# Shaping a nanobody against a glutamine amidotransferase

The starting design is a nanobody that sits across the N-terminal segment and neighbouring helices of a glutamine amidotransferase from Salinarimonas. All structures and outcomes here are model predictions, untested by experiment.

Target sequence: MSEDLHRRIAVLLPDGFADWEVGMLAASAREQFGADIRYLTPTGEDVVSIGGLRARADGRFGEASEAAPDALVVCGSDAWVTGDLDIAPLLRAEYERGTVVAVICAATVQAARAGLFADRAHTSNGRAWLLDVVPGYAGADHYREGGEAVCDRRVVSAPGTAPATFAAETMALLYPGAPGLEETLAMLRAAR

Starting nanobody: QVQLVETGGGSVQAGDSLTLSCAASERVSDMKFLGWYRQVPGKEREPVAALLVGFEIRNYADSVEGRFTISRDNAKNTMYLRMSSLKPEDTAVYYCAALFLNESGRAYVYWGQGTQVTVSS

Predicted structure:
């Protein structure tokens, strides 16, 4: 008897993406569970990370919904704050379709703009920072301090300094009860 | 299609040792995860011992820590559960499980048929 653990993960990478933020998640899901990872950029162009990695896109942000991903994972970049990128409609649409939405670092700005933090526990790079960037966003009274990822009803949010718990919370939503999950989470947590 | 076959179950006395075997139809070195689970009638299947292959990370349920050991023999395509200091509460059907990525990269979990372990006080 066999169980199919196939999952599709769309990872959104704007230019200047923070190398360290999504790698634990993507590598763990791919290596241990064979997840299908698609890396998308704003218009399908190559992007360069903070660390100088050159990433070739598998597609553009506008194509994220076409494969019906199980998770939409948004890597941090200053581009979410300083640029004209707007993925709030995409985040709302995917959340309503049942997709896991995971945002880390400056990507939390887009979830705040999308209204996804309304009545929802969440976190970011800092309470004051998020209020400064998105004044009056819905859900500010549900902000959680603590420095680790926060998960509430299929939305995962994290500071850029918490890639391991970001990966762990997202993996738990993708692979609930799967053989090997708890050992994989232990490995992630050991990375501190 | 991966086949897993457990052997080695039986009836023993409290304090005894028993070793379960799980023979695989594919190389156990090619698995991503190898594990043992157990189930008492009327309860959910619970994890007992686990091996994350490649990283060689082993994990055990609190109730068996220090008494049970998971291992494998790659040449025989077999994994093992060595159980020592057995207690009546270890009585259960024991299942082996493996996570395998096929040639297209898709992950499948395979289960054995189970083997009964009965520990008398």
């Amino acid at each position: 008897m066999s169980e199919d653990l196939h999952r599709r993960i769309a990872v959104l990478l704007p230019d200047g993406f923070a190398d360290w933020e999504v790698g634990m998640l993507a590598a763990s899901a791919r290596e241990q569970f064979g997840a299908d990872i698609r890396y998308l950029t704003p218009t399908g162009e190559d992007v360069v990370s903070i660390g100088g990695l050159r990433a070739r896109a598998d597609g553009r942000f506008g194509e994220a919904s076409e494969a019906a991903p199980d998770a939409l994972v948004v890597c941090g970049s200053d581009a979410w704050v300083t640029g004209d990128l707007d993925i709030a409609p995409l985040l709302r649409a995917e959340y309503e379709r049942g997709t896991v939405v995971a945002v880390i670092c400056a990507a939390t700005v887009q979830a705040a703009r999308a209204g996804l933090f309304a009545d929802r526990a969440h976190t970011s790079n800092g309470r004051a920072w998020l209020l400064d960037v998105v004044p009056g966003y819905a859900g500010a009274d549900h902000y959680r301090e603590g420095g680790e990822a926060v998960c509430d009803r299929r939305v995962v949010s994290a500071p850029g300094t918490a890639p391991a718990t970001f990966a762990a919370e997202t993996m738990a939503l993708l692979y609930p009860g799967a053989p090997g999950l708890e050992e994989t989470l232990a490995m992630l947590r050991a990375a501190r | 299609q991966v086949q897993l076959v457990e052997t080695g179950g039986g009836s023993v006395q409290a304090g005894d040792s028993l070793t379960l075997s799980c023979a695989a139809s594919e190389r156990v070195s090619d698995m991503k995860f190898l594990g043992w689970y157990r189930q008492v009638p009327g309860k959910e299947r619970e994890p007992v011992a686990a091996l994350l292959v490649g990283f060689e990370i082993r994990n055990y349920a609190d109730s068996v820590e220090g008494r049970f050991t998971i291992s494998r023999d790659n040449a025989k395509n077999t994994m093992y559960l060595r159980m020592s200091s057995l207690k009546p509460e270890d009585t259960a059907v024991y299942y082996c499980a493996a996570l395998f990525l096929n040639e297209s990269g898709r992950a499948y979990v395979y289960w054995g048929q189970g083997t009964q372990v009965t520990v008398s006080s």

Numbering is sequential along each chain and follows no antibody scheme. The binder's CDR3 loop forms backbone hydrogen bonds along the target's N-terminus. CDR1 meets target Glu31, Pro179 and Gly180, while CDR2 rests against Glu183 and Met187 on a target helix. Each step mutates the working design, the best nanobody so far.

## Step 1: p.Ala50Leu

Problem: Binder Ala50, in CDR2, rests against target Glu183. What does a larger leucine do here?

Solution: It is predicted to destabilize the complex greatly, so alanine stays. No reliable binding pose emerges, perhaps because there is little room beside Glu183.

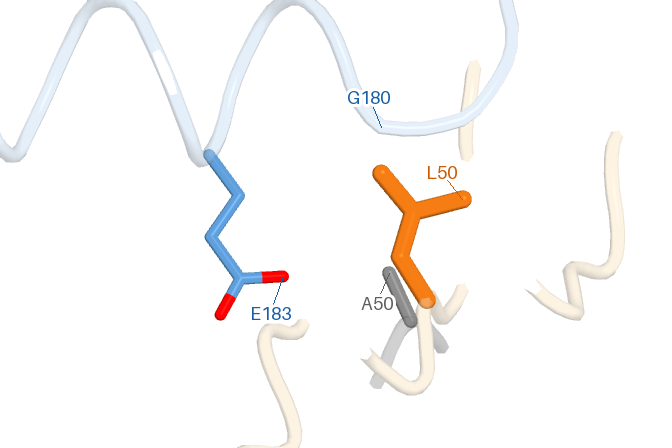
The p.Ala50Leu site, with the old side chain gray, the new one orange, and target Gly180 and Glu183 blue. The close-ups each come from a single predicted structure, whose polar contacts are dashed; some don't hold up in repeat predictions, and the text doesn't count them.

## Step 2: p.Leu52Glu and p.Leu101Gln

Problem: Binder Leu52 (CDR2) touches target Gln32 and Glu183, and binder Leu101 (CDR3) touches target Gly34. What if both turn polar?

Solution: The pair is predicted to destabilize the complex and is dropped. The pose is uncertain. The new glutamate might repel target Glu183, but neither mutation is tested alone.

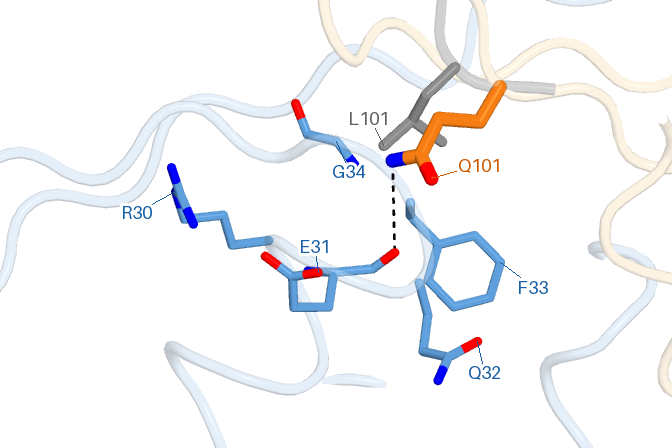
Mutation p.Leu101Gln beside target Arg30 through Gly34.

## Step 3: p.Lys32Tyr and p.Phe33Leu

Problem: In CDR1, binder Lys32 forms a salt bridge with target Glu31, and binder Phe33 covers target Pro179 and Gly180. How do tyrosine and leucine compare?

Solution: Strong destabilization is predicted, and both are discarded. The model cannot place the binder with confidence. Losing the charge, the ring over Pro179, or both could be responsible.

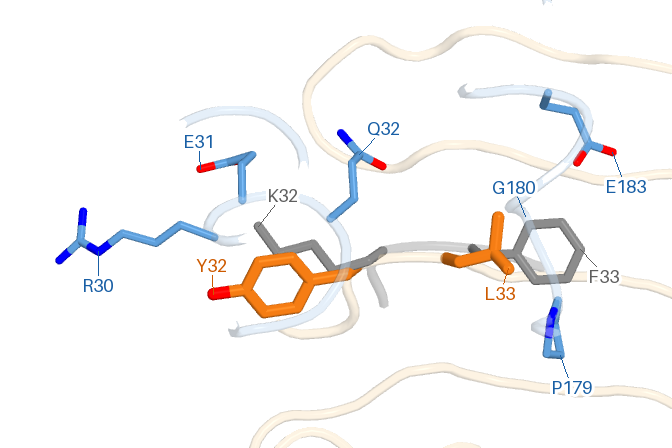
Mutations p.Lys32Tyr and p.Phe33Leu with target Glu31, Gln32, Pro179 and Gly180.

## Step 4: p.Lys32Ser and p.Tyr110Asn

Problem: Binder Lys32 pairs with target Glu31, while binder Tyr110 (CDR3) leans on target Ser2. What happens with smaller, neutral polar residues?

Solution: Together they are predicted to destabilize the complex sharply, so neither is kept. No dependable pose results. The missing positive charge is again a suspect, though not an isolated one.

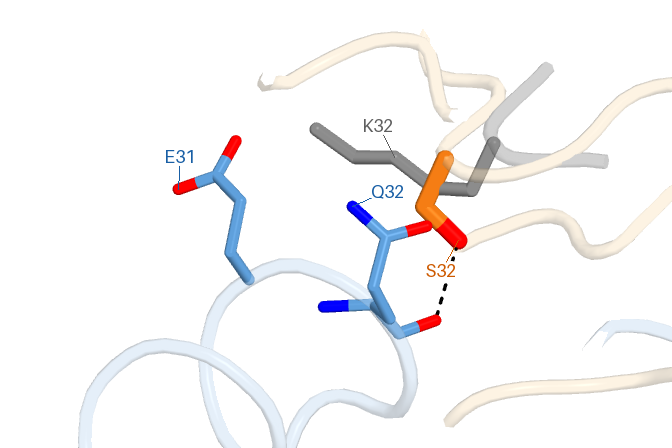
Mutation p.Lys32Ser near target Glu31 and Gln32.

## Step 5: p.Tyr108Ser and p.Val109Lys

Problem: In CDR3, binder Tyr108 touches target Ser2 and Asp4. Binder Val109 contacts target Leu5 and Pro179 and shares a backbone hydrogen bond with Glu3. What do serine and lysine bring?

Solution: They bring a large predicted destabilization and are set aside. The pose is unresolved, but a charged lysine plausibly suits that nonpolar patch poorly, and losing the tyrosine may also matter.

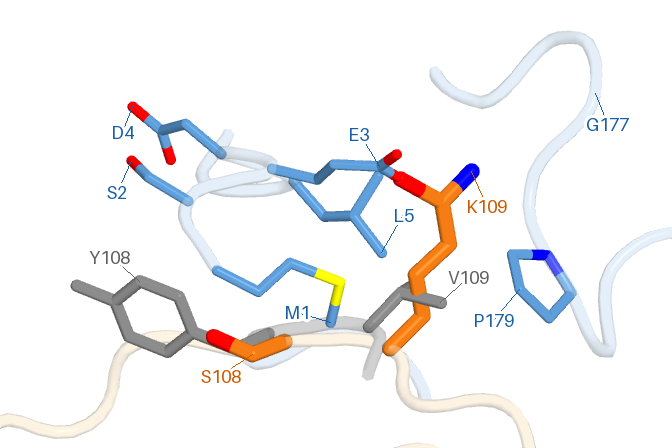
Mutations p.Tyr108Ser and p.Val109Lys with target Met1 through Leu5 and Pro179.

## Step 6: p.Gly54Arg

Problem: Binder Gly54, in CDR2, has no lasting contact with the target. Does a long, positive side chain change anything?

Solution: Arginine is predicted to stabilize the complex and joins the working design. It lies against target Glu31 and forms a salt bridge with it. The likely benefit is a second positive partner for that glutamate, alongside binder Lys32.

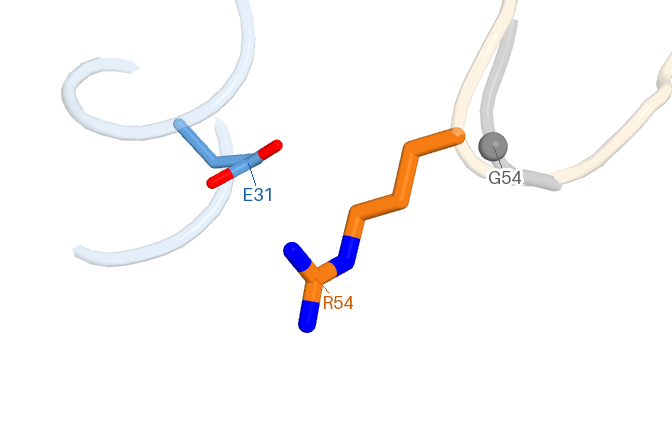
Mutation p.Gly54Arg with target Glu31.

## Step 7: p.Phe33Trp and p.Val109Tyr

Problem: Binder Phe33 covers target Pro179 and Gly180, and binder Val109 meets target Leu5, Pro179 and the Glu3 backbone. What follows when both grow?

Solution: The pair is predicted to stabilize the complex, and both are carried forward. Trp33 keeps the old contacts and adds packing and a hydrogen bond with target Glu183. Tyr109 retains the nonpolar contacts, hydrogen-bonds to the backbone of target Pro179, and shifts its own backbone pairing to target Ser2.

Binder Ala107 also gains packing against target Leu5, while binder Lys32 loses its contact with target Gln32 and its hydrogen bond to the Glu31 backbone. Rings that both pack and donate hydrogen bonds probably outweigh those losses, though this step cannot divide the credit.

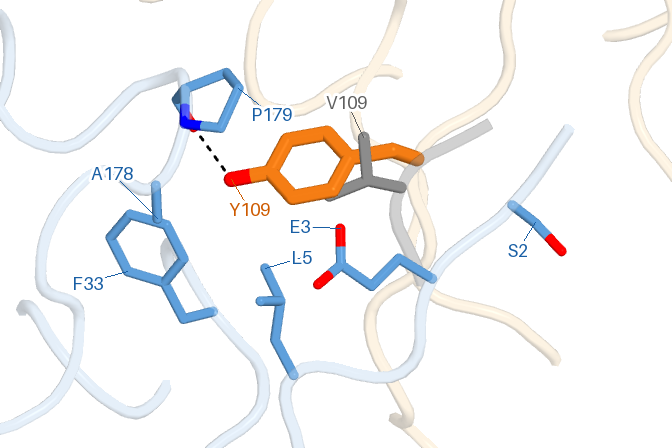
Mutation p.Val109Tyr among target Ser2, Glu3, Leu5 and Pro179.

## Step 8: p.Trp33Tyr

Problem: Binder Trp33 spans target Pro179, Gly180 and Glu183. How does tyrosine, another aromatic hydrogen-bond donor, fare?

Solution: It is predicted to destabilize the complex markedly, so tryptophan remains. Tyr33 covers Pro179 and Gly180 but misses Glu183, and binder Leu52 loses target Gln32. Ring size and donor position both seem to matter.

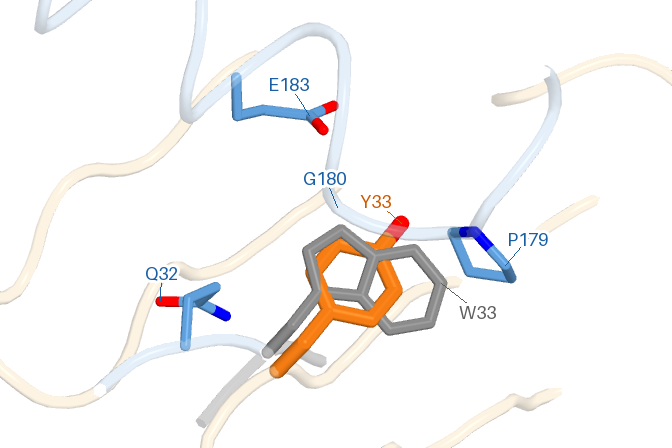
Mutation p.Trp33Tyr with target Gln32, Pro179, Gly180 and Glu183.

## Step 9: p.Ala50Lys

Problem: Binder Ala50 touches the acidic target Glu183. What does a positive charge do here?

Solution: Lysine is predicted to destabilize the complex greatly and is rejected. It does form salt bridges with target Glu182 and Glu183, and binder Asn59 gains a hydrogen bond to Glu182. However, binder Tyr37 leaves target Pro179, and binder Tyr109 loses its packing against target Leu5 and its hydrogen bond to Pro179. Fitting in the long side chain apparently costs more than the new charge pairs repay.

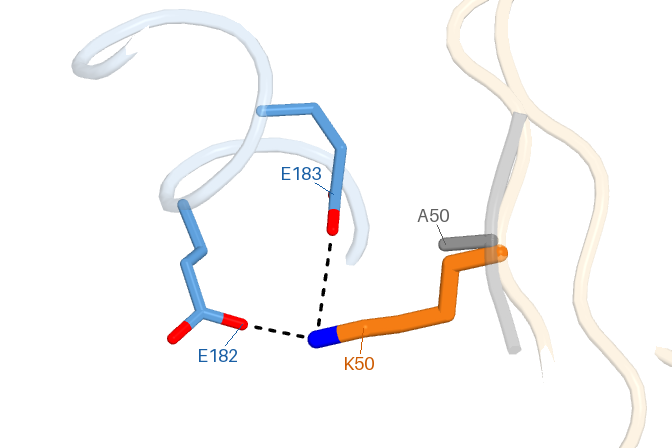
Mutation p.Ala50Lys beside target Glu182 and Glu183.

## Step 10: p.Lys32Gly

Problem: Binder Lys32 now shares target Glu31 with binder Arg54. What if the lysine side chain goes?

Solution: The prediction is a much less stable complex, so lysine stays. No trustworthy pose is found. Arg54 seems unable to substitute for the lysine's salt bridge, although glycine may also loosen CDR1.

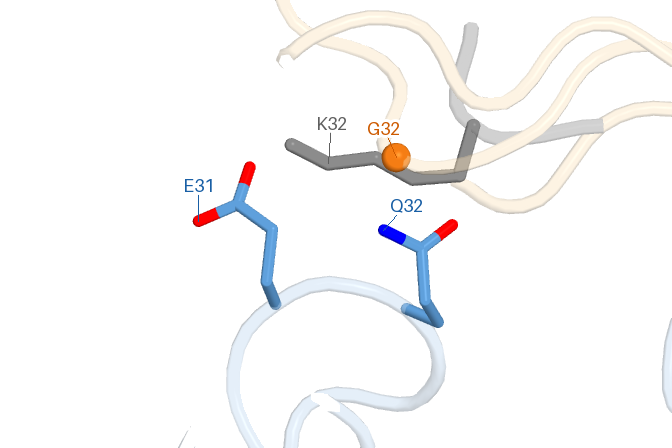
Mutation p.Lys32Gly near target Glu31 and Gln32.

## Step 11: p.Leu52Phe

Problem: Binder Leu52 lies against target Gln32 and Glu183. How does an aromatic ring compare?

Solution: Phenylalanine is predicted to destabilize the complex severely and is not kept. Its contacts cannot be read reliably. Taken with step 2, this suggests a site suited to leucine's shape as well as its nonpolar character.

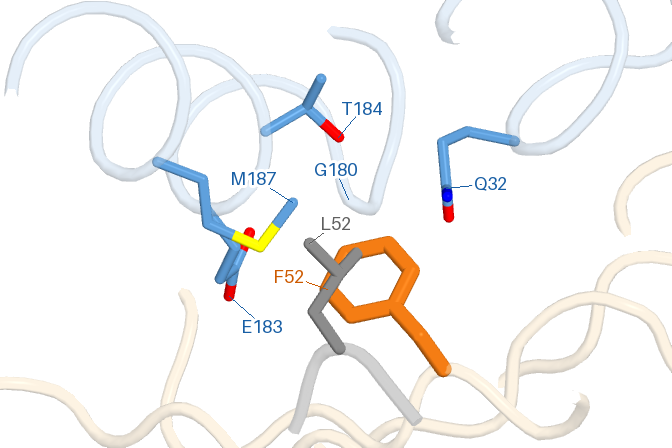
Mutation p.Leu52Phe among target Gln32, Glu183, Thr184 and Met187.

## Step 12: p.Trp33Gly and p.Tyr108Gly

Problem: Binder Trp33 engages target Pro179, Gly180 and Glu183, whereas binder Tyr108 now only grazes target Glu3 and Asp4. What do two glycines do?

Solution: A large destabilization is predicted, and both rings are retained. The binder's placement becomes uncertain. Step 8 makes the lost tryptophan a likely cause, without clearing the other mutation.

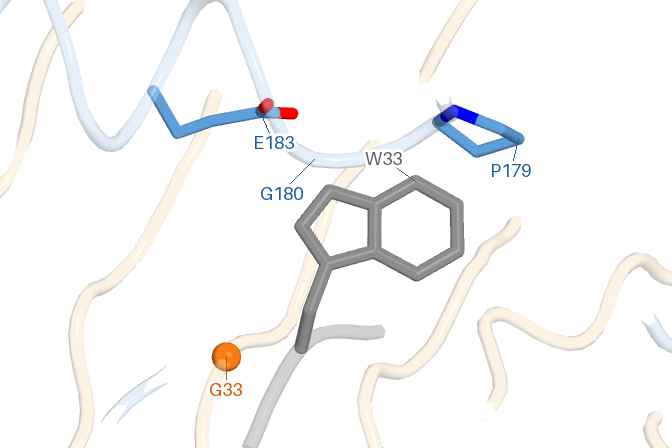
Mutation p.Trp33Gly with target Pro179, Gly180 and Glu183.

## Step 13: p.Ala107Tyr

Problem: Binder Ala107, in CDR3, nestles against target Leu5 and Phe33. What comes of offering them a larger surface?

Solution: Tyrosine is predicted to destabilize the complex strongly, so alanine stays. Tyr107 hydrogen-bonds with the target backbone at Leu5 and Glu31 and touches target Phe33 and Gly34, while binder Trp111 gains target Pro179. Binder Arg54 and Leu101 lose their packing against target Glu31 and Gly34, respectively. Crowding is possible, but the contacts alone do not explain so large a penalty.

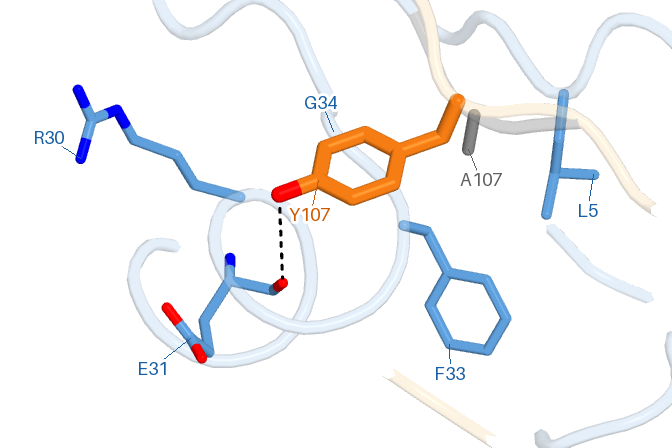
Mutation p.Ala107Tyr among target Leu5, Glu31, Phe33 and Gly34.

## Step 14: p.Leu99Pro and p.Tyr108Met

Problem: In CDR3, binder Leu99 rests on target Phe33, and binder Tyr108 brushes target Glu3 and Asp4. How do proline and methionine fare?

Solution: They are predicted to destabilize the complex heavily and are dropped. No convincing pose appears. Proline restricts the backbone and may distort the loop, but its effect cannot be separated from methionine's.

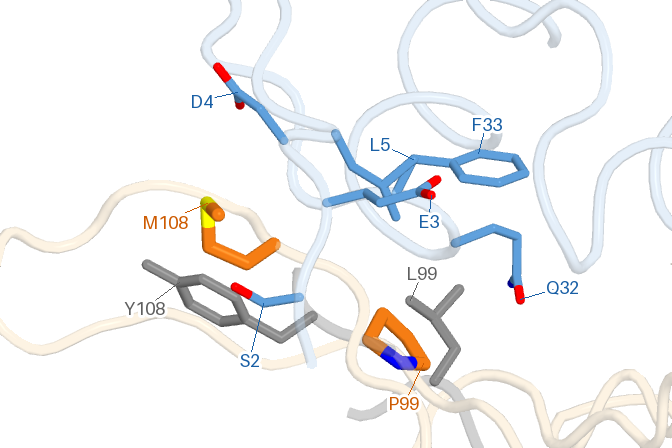
Mutations p.Leu99Pro and p.Tyr108Met with target Ser2 through Leu5, Gln32 and Phe33.

## Step 15: p.Arg106His

Problem: Binder Arg106, in CDR3, forms a salt bridge with target Asp4 and touches His6, but lies near the target's positive Arg8. What does a mostly neutral histidine change?

Solution: Predicted stability falls steeply, so arginine remains. His106 keeps the His6 contact but lacks the salt bridge. Attraction to Asp4 probably outweighs any repulsion from Arg8.

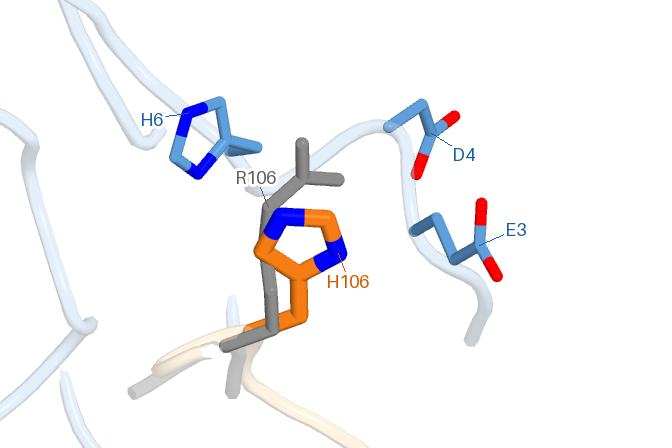
Mutation p.Arg106His beside target Glu3, Asp4 and His6.

## Step 16: p.Tyr109Phe

Problem: Binder Tyr109 contacts target Leu5 and Pro179 and hydrogen-bonds to the backbones of Ser2 and Pro179. What happens without its hydroxyl?

Solution: Removing it is predicted to destabilize the complex greatly, so tyrosine stays. Phe109 still touches Pro179 but loses that hydrogen bond and the Leu5 contact, and its backbone pairing returns to target Glu3. Binder Tyr37 and Ala107 lose packing against target Pro179 and Leu5, respectively. The hydroxyl likely anchors the ring and its surroundings.

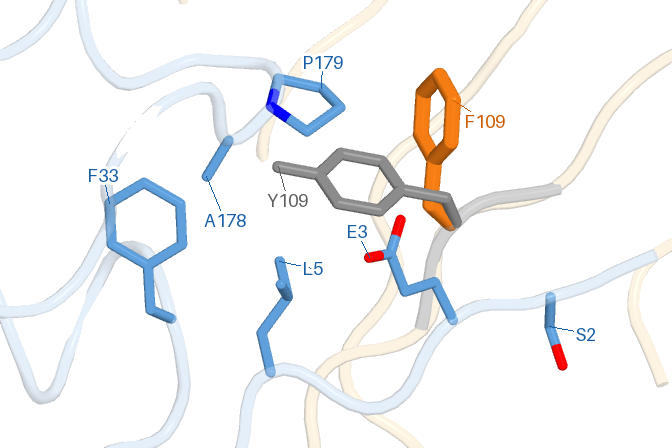
Mutation p.Tyr109Phe among target Ser2, Glu3, Leu5 and Pro179.

## Step 17: p.Ala50Gly

Problem: Binder Ala50 still rests against target Glu183. What if its methyl group goes?

Solution: Glycine is predicted to stabilize the complex and enters the working design. It only skims Glu183, binder Asn59 loses its hydrogen bond to that residue, and binder Arg54 loses packing against target Glu31 while keeping the salt bridge. These losses do not explain the gain. Relief of crowding would, however, fit the results for leucine and lysine here.

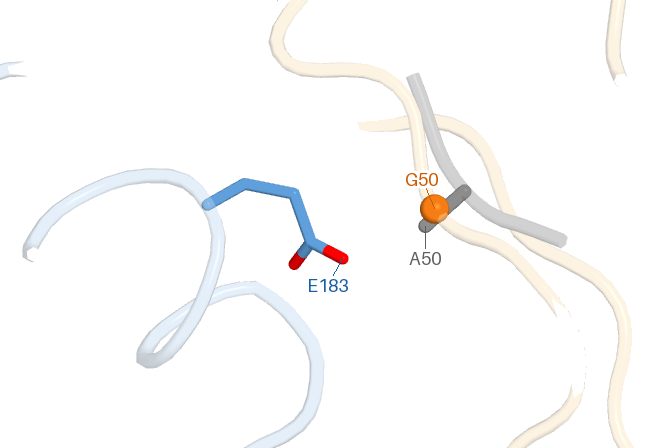
Mutation p.Ala50Gly beside target Glu183.

## The design with p.Phe33Trp, p.Ala50Gly, p.Gly54Arg and p.Val109Tyr

The best design overall carries these four mutations. Its interface is modelled with confidence, and its complex is predicted to be far more stable than the starting one.

Final nanobody: QVQLVETGGGSVQAGDSLTLSCAASERVSDMKWLGWYRQVPGKEREPVAGLLVRFEIRNYADSVEGRFTISRDNAKNTMYLRMSSLKPEDTAVYYCAALFLNESGRAYYYWGQGTQVTVSS

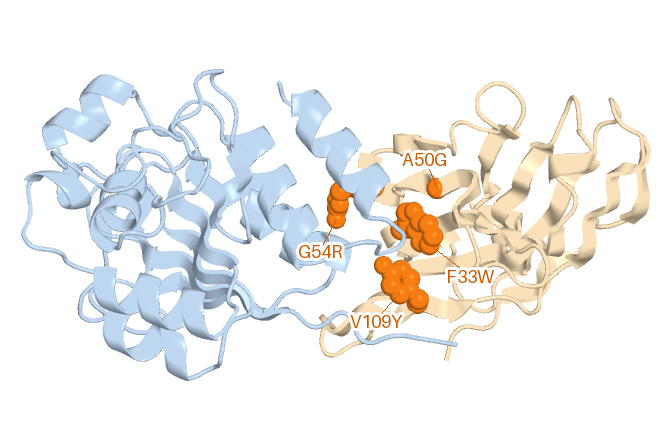
The whole final complex, with the target pale blue, the binder pale orange, and side chains that differ from the start as orange spheres.

What, then, does this target want from a binder? The predictions favor aromatic residues that also donate hydrogen bonds: binder Trp33 covers target Pro179 and Gly180 while reaching Glu183, and binder Tyr109 links target Leu5 to Pro179. They favor positive side chains at particular acidic sites, with binder Lys32 and Arg54 facing target Glu31 and binder Arg106 facing target Asp4. Elsewhere on the binder they prefer glycine at 50, leucine at 52 and alanine at 107, with the CDR3 backbone paired along the target's N-terminus.

They disfavor added bulk at binder positions 50, 52 and 107, even where it creates new contacts. They also weigh against removing the salt bridges, and against swapping either key aromatic residue for a similar ring that misses its hydrogen bond.